Side-chain swaps in a minibinder for a Diversisporales inhibitor of growth protein

The target was the inhibitor of growth protein N-terminal histone-binding domain-containing protein from Diversisporales.

Target sequence: MESEQLNDIEYGHNVDFSELKTASEVLDDYLDSIYNLNSEVVAALEELRHLDEQCEKLRKICKECQDKSFACMDSEQKDDGDKDSSYWRNMAEKYFEESLQKHDEKIAITDKLYNLLTRHYDRLDEELARNNIHLDG

Starting binder: MSRLEILREQLREAYEEYVRSNGNSPEALLRFLKLKLPFLIEAVIELAKGGVDVDEVEEVFEGFV

The predicted pose of the binder on its target:
């Protein structure tokens, strides 16, 4: 008659062993903890894509202003009536500074994404170690 | 071979092991997750250096689904 002896053995040790999670329990808890991770990564990448588009537009406008500034220097006359080389140079500097601000926003989002992923990776390692779970050699 | 290519191959092997287990191996999925995050982290580092663009990072992220 093979009945119920497994229950007695595990019940006697549950106080110590019940504090260690199985791989299945660690997985379930981890998946719950990263519930929003995919959406956060996608959102960050979309923000970066948007900023890349803005940086490219600003770079093109800056280039156009630089070309007009050089055209005014070559002729020593105003372009478009009352705009001279200095005007277009100042506009180029303005658009360049705006592109630098967009680039700084990209760096901040990239930093946030790095920290988010690193935090989740470290937590997984910590939970595996805490529960004495070895995945590979 | 680049570090991203090495990690991508390791992640593919872990994913194939998970699929082969038909979702009955929590260890295989944990191994897949443990490799996926460093792979994405490395891709983000390359993005910050200007070594890859957003589309390349997005492709790397989706290539394991």
């Amino acid at each position: 008659m093979e009945s119920e002896q497994l229950n007695d053995i595990e019940y006697g040790h549950n106080v110590d062993f019940s504090e260690l999670k199985t791989a299945s329990e660690v997985l379930d808890d981890y998946l719950d903890s990263i519930y929003n991770l995919n959406s956060e990564v996608v959102a960050a990448l979309e923000e970066l894509r948007h900023l890349d588009e803005q940086c490219e537009k600003l770079r093109k406008i800056c280039k156009e202003c630089q070309d007009k500034s050089f055209a005014c220097m070559d002729s020593e006359q105003k372009d478009d009536g009352d705009k001279d080389s200095s005007y277009w140079r100042n506009m180029a500097e303005k658009y360049f500074e705006e592109s630098l601000q967009k680039h700084d926003e990209k760096i901040a989002i990239t930093d946030k994404l790095y920290n988010l992923l690193t935090r989740h990776y470290d937590r997984l390692d910590e939970e595996l170690a805490r529960n004495n779970i070895h995945l590979d050699g | 071979m680049s570090r991203l290519e090495i990690l991508r191959e390791q992640l593919r092997e872990a994913y194939e092991e998970y699929v082969r287990s038909n979702g009955n191996s929590p260890e295989a999925l944990l191994r897949f997750l443990k490799l996926k995050l460093p792979f994405l982290i490395e891709a983000v580092i390359e993005l910050a250096k200007g070594g890859v663009d957003v589309d390349e990072v997005e492709e790397v992220f989706e290539g394991f689904v």

All structures and binding outcomes here are computed predictions, and nothing was measured.

The first step, L37V/I41F, scored far below the starting design, which remained the baseline. In the binder's second helix, L37 had rested against the target's H120 and Y121, and I41 against its Y114, L117 and T118. The variant could not be placed reliably on the target, so neither swap could be singled out.

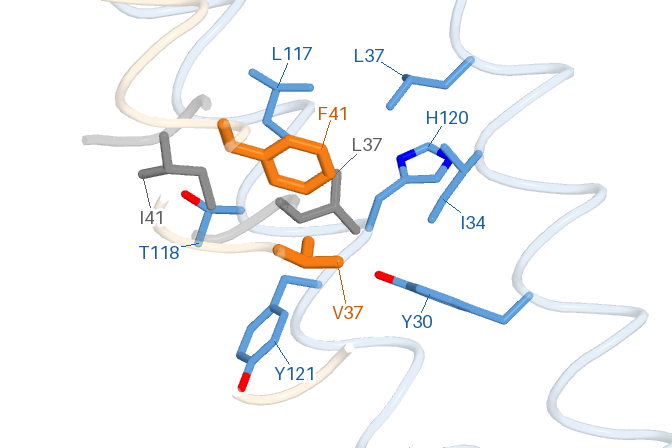
L37V/I41F near target Y30, L117, T118, H120 and Y121, with old side chains gray, new ones orange and target residues blue. Here and below, any dashes link polar atoms that lie close in one sampled model; some don't hold up in repeat predictions, and the text doesn't count them.

L37H on its own scored below the baseline. The histidine traded leucine's partners, target H120 and Y121, for Y30 and L117, and hydrogen-bonded to Y30. That bond probably did not repay the cost of putting a polar ring in a largely hydrophobic patch.

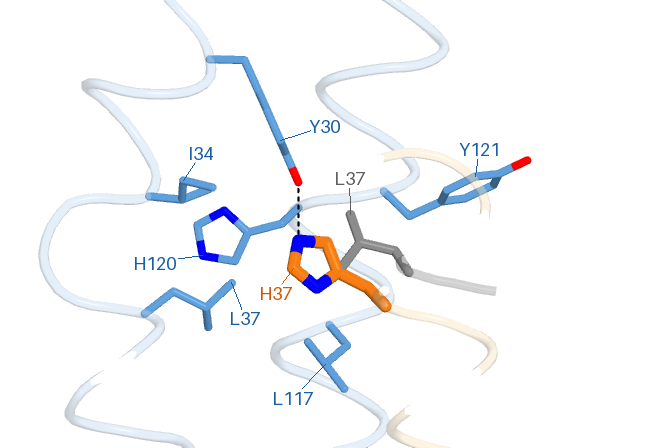
L37H with target Y30, L117, H120 and Y121.

With L37F/I45L, the design came out about level. Phenylalanine kept target H120 and Y121 and also reached Y30, L117 and the target's own L37. Two turns along the binder helix, L45 met target Y114 just as isoleucine had. The site appeared to have room for a nonpolar ring, though the wider contact brought the pair no advantage.

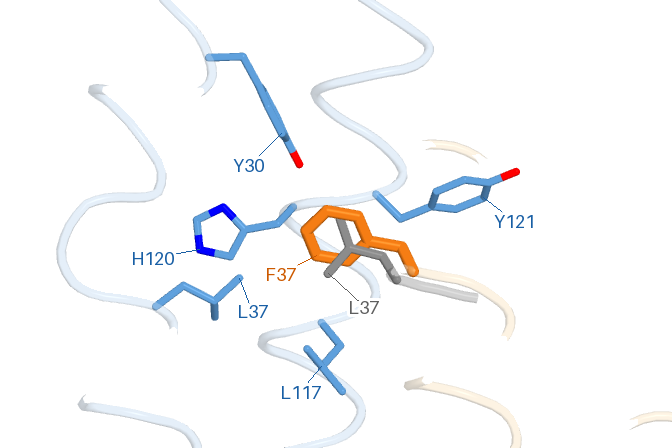
L37F with target Y30, L37, L117, H120 and Y121.

I41D/F61L scored far below the baseline. Aspartate stayed beside target Y114 and L117 and formed a hydrogen bond to T118, while leucine, in the binder's third helix, kept phenylalanine's contacts with target N38 and V41. Burying a charge among hydrophobic side chains seems the likelier problem, although neither swap was tested alone.

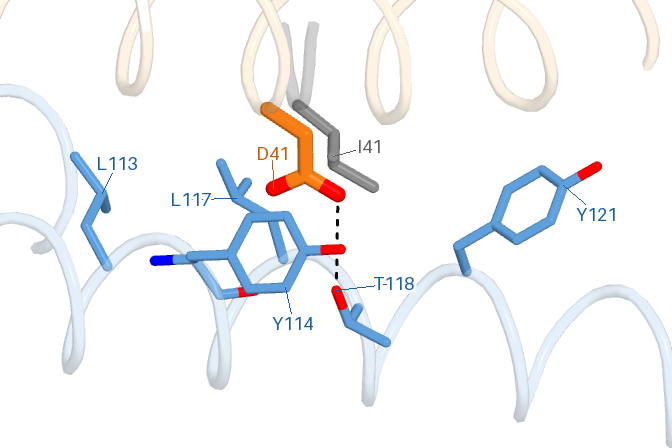
I41D with target Y114, L117 and T118.

L37Y/E58I left the score roughly unchanged. Tyrosine lay against target Y30, L37, L117 and Y121, much as phenylalanine had. In the third helix, I58 kept glutamate's contact with target L45 but gave up its salt bridge to R49. Either that bridge mattered little or the two swaps offset each other.

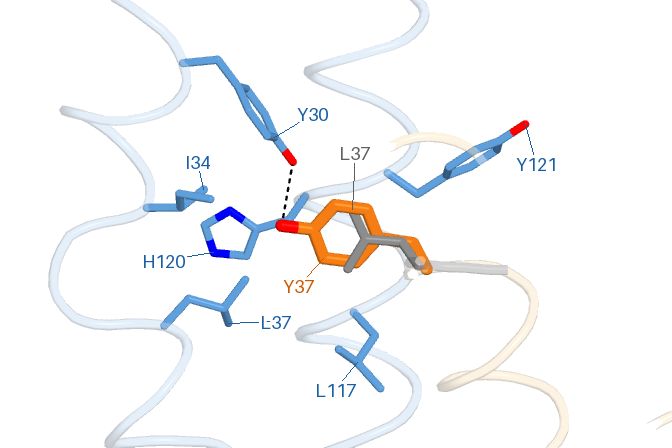
L37Y with target Y30, L37, L117 and Y121.

P26Q/E58I landed far below the baseline. Early in the second helix, proline had sat against target A23 and S24. Glutamine hydrogen-bonded to S24 and reached L27 but left A23, as did the neighbouring binder E27. I58 again lacked the salt bridge. Since E58I had been tolerated in another pairing, suspicion falls on losing the compact, rigid proline, though this remains an inference.

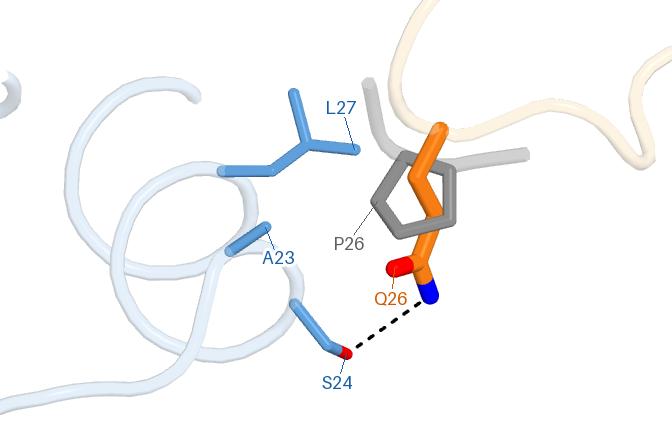
P26Q with target A23, S24 and L27.

P38A/V54K scored above the baseline and replaced it. Proline had leaned on target Y121, which alanine only grazed, while binder K34 and I41 gained contact with that ring. In the third helix, lysine kept valine's contacts with target L48 and R49, lost L45 and added a salt bridge to D52. Removing a mid-helix proline may have helped the binder settle, and the charge pair may have contributed, but the credit could not be divided.

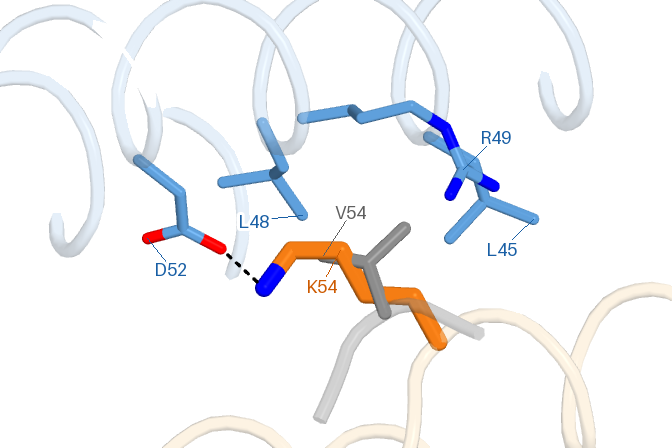
V54K with target L45, L48, R49 and D52.

E27Q/L37Y fell below this new baseline. Glutamine touched target A23 and L135, as glutamate had. Tyrosine left leucine's partners, now target Y30 and Y121, for I34, L37 and L117, and binder K34 lost target L124. This tyrosine sat differently from the earlier one, which had kept Y121. The shift may explain the drop, but E27Q could also have played a part.

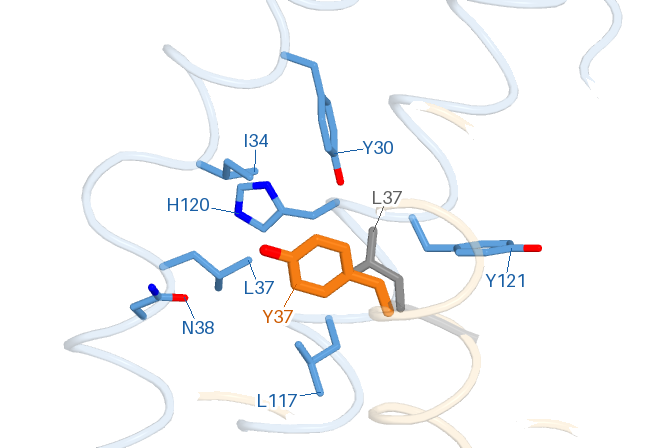
L37Y with target Y30, I34, L37, L117 and Y121.

The single swap L33Y scored about even with the baseline. In the second helix, leucine had only skimmed target L27 and L31, whereas the larger tyrosine lay against both and against Y30. The contacts do not explain why the fuller fit brought no gain.

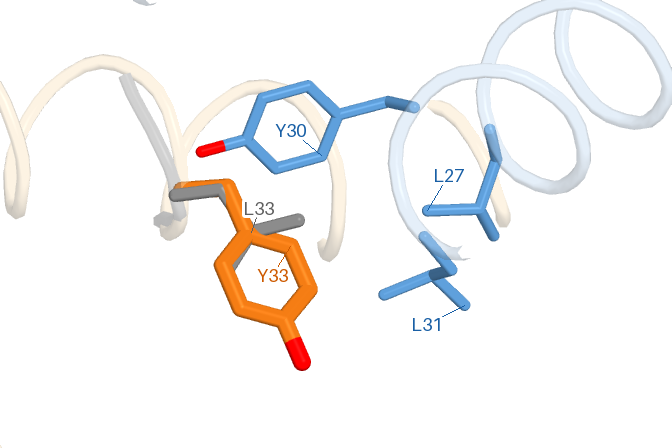
L33Y with target L27, Y30 and L31.

L40R also made little difference. Leucine, in the same helix, had been just within reach of target L117, and arginine made firmer contact with it. Arginine's long stem can lie along a hydrophobic surface while its charged tip stays in water, which may be why it was tolerated.

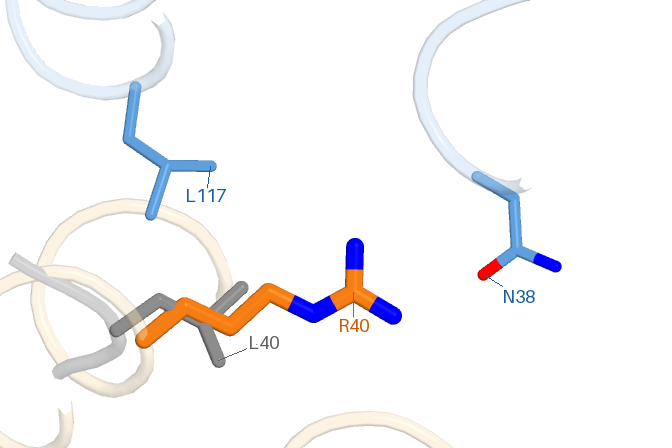
L40R with target N38 and L117.

For E58Q, the score held roughly steady. Glutamine kept the contact with target L45 and lost the salt bridge to R49. With the swap made alone, this was clearer evidence that the charge was dispensable, perhaps because the target's negative E46 was also nearby.

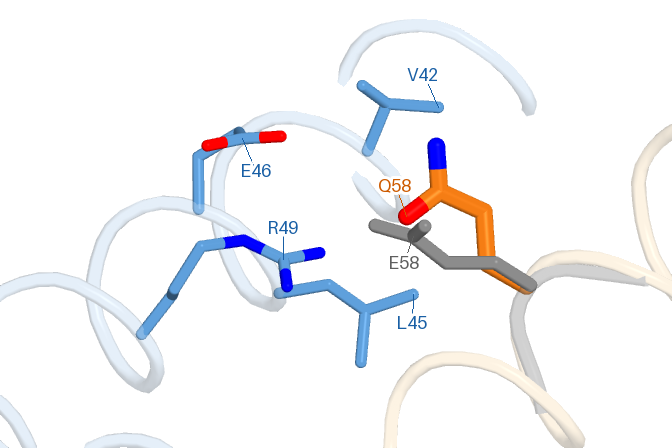
E58Q with target L45, E46 and R49.

K54I scored above the baseline and took its place, with P38A carried along. Isoleucine gave up lysine's salt bridge to target D52, kept L48 and R49, and recovered the L45 contact that the original valine had made. Elsewhere, binder L37 regained target H120 and binder A48 met T110. Covering the two target leucines with a branched hydrophobic side chain was apparently worth more than the charge pair.

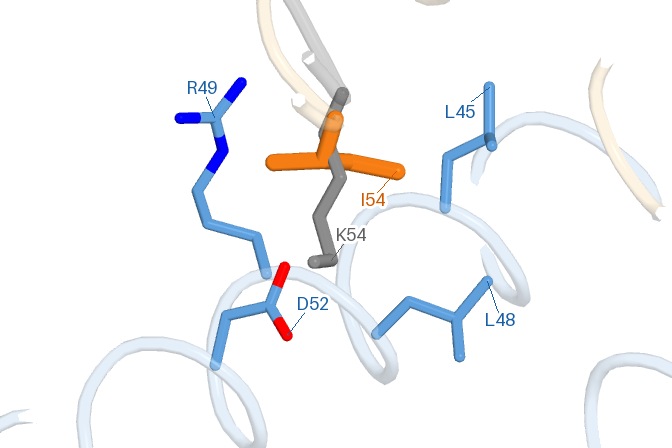
K54I with target L45, L48, R49 and D52.

F61Y ended up about level with the updated baseline. Tyrosine kept phenylalanine's contacts with target N38, V41 and V42, and its hydroxyl allowed a hydrogen bond to N38. Such a bond may do little more than replace the ones both groups would otherwise make with water.

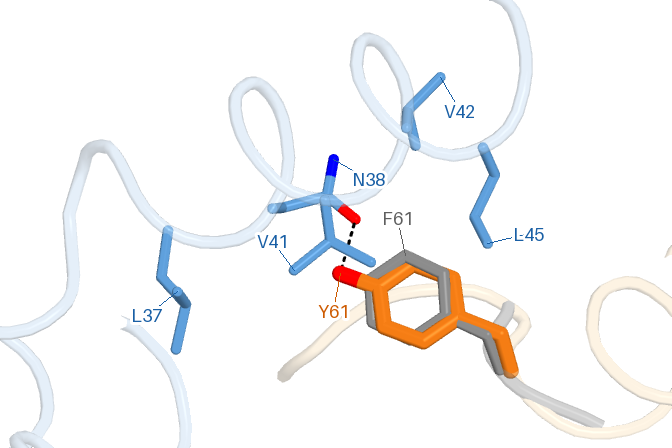
F61Y with target N38, V41 and V42.

R31K/F61Y likewise scored close to the baseline. In the second helix, arginine had brushed the target's loop residues L135 and D136, and lysine settled against L135 with the same positive charge. Y61 again hydrogen-bonded to target N38 and touched V41, this time without V42. Both swaps were conservative, consistent with the flat result.

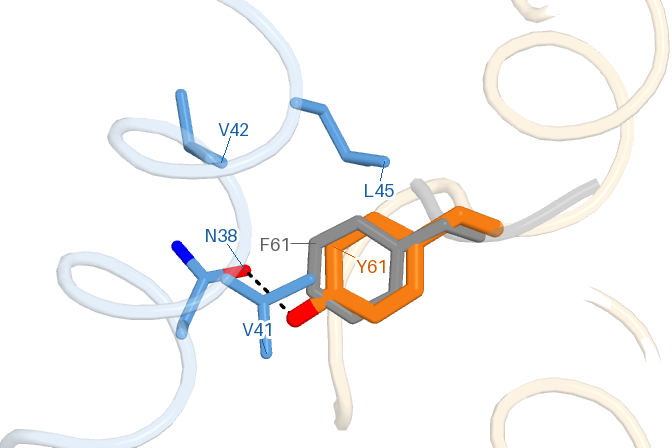
F61Y with target N38, V41 and V42.

L29R/L47Y produced no clear change. At opposite ends of the second helix, arginine kept leucine's contact with target L27, while tyrosine turned a marginal approach to target L45, L48 and T110 into contact with L48 and a hydrogen bond to D52. Binder V44 and A48 lost target T110, and binder L37 lost H120, so gains and losses may have cancelled.

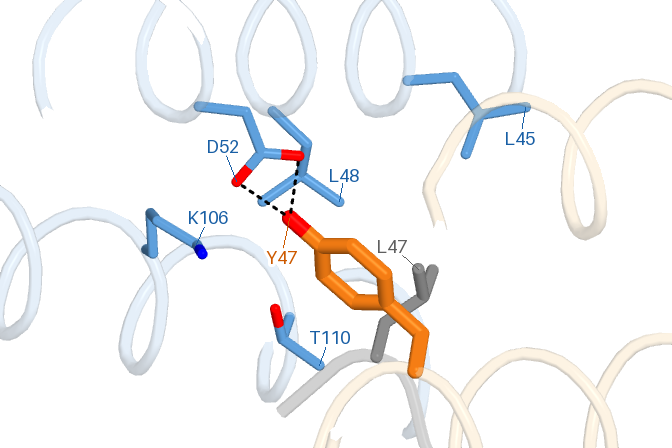
L47Y with target L45, L48, D52 and T110.

L29E/L40V scored about the same as the baseline. Glutamate still touched target L27 and valine still touched L117, as the leucines had, though the T110 and H120 contacts were lost again. Position 29 had now accepted either charge, suggesting that it was partly exposed to water.

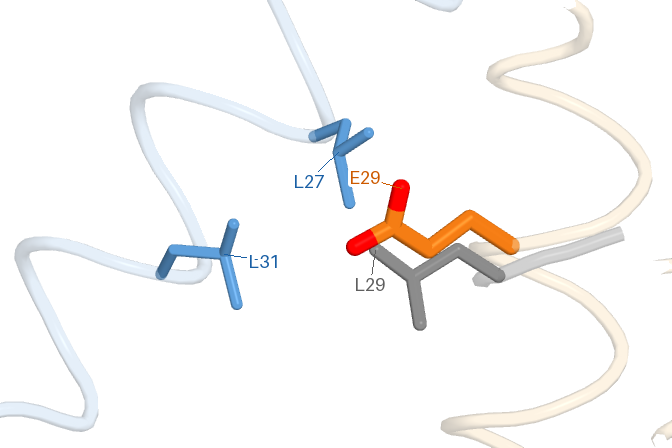
L29E with target L27 and L31.

The best design overall carried P38A and V54I, the latter reached by way of lysine. It scored far above the starting design, and its interface was predicted with confidence.

Final binder: MSRLEILREQLREAYEEYVRSNGNSPEALLRFLKLKLAFLIEAVIELAKGGVDIDEVEEVFEGFV

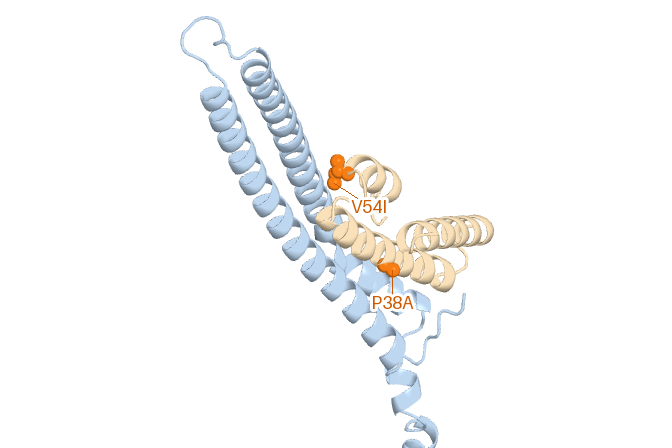
The whole final complex, with the target pale blue, the binder pale orange and the side chains that differ from the start as orange spheres.

For this target, the predictions favor a mostly hydrophobic face spread over two binder helices. On the second helix, binder L37, I41, V44 and I45 covered the target's stretch from T110 to Y121, along with Y30. Leucine at 37 and isoleucine at 41 were never bettered, and aromatic rings at 37 at best broke even. Binder P26 and L30 met the target's A23 and L27, and binder K34 paired with its D125. Alanine at 38 belonged to the best design, although its own effect was never isolated.

On the third helix, the predictions favor isoleucine over lysine at 54, facing target L45 and L48, with V57 alongside and either phenylalanine or tyrosine at 61, facing target N38 and V41. Binder D55 and E58 paired with target R49, but the charge at 58 appeared optional. Positions 29, 31, 33, 40 and 47 tolerated the swaps tried there.

The predictions argue against histidine at 37 and, less directly because they came in pairs, against aspartate at 41, glutamine at 26, and the L37V/I41F and E27Q/L37Y combinations. An added hydrogen bond never raised the score, and the one isolated gain came from trading a salt bridge for hydrophobic contact.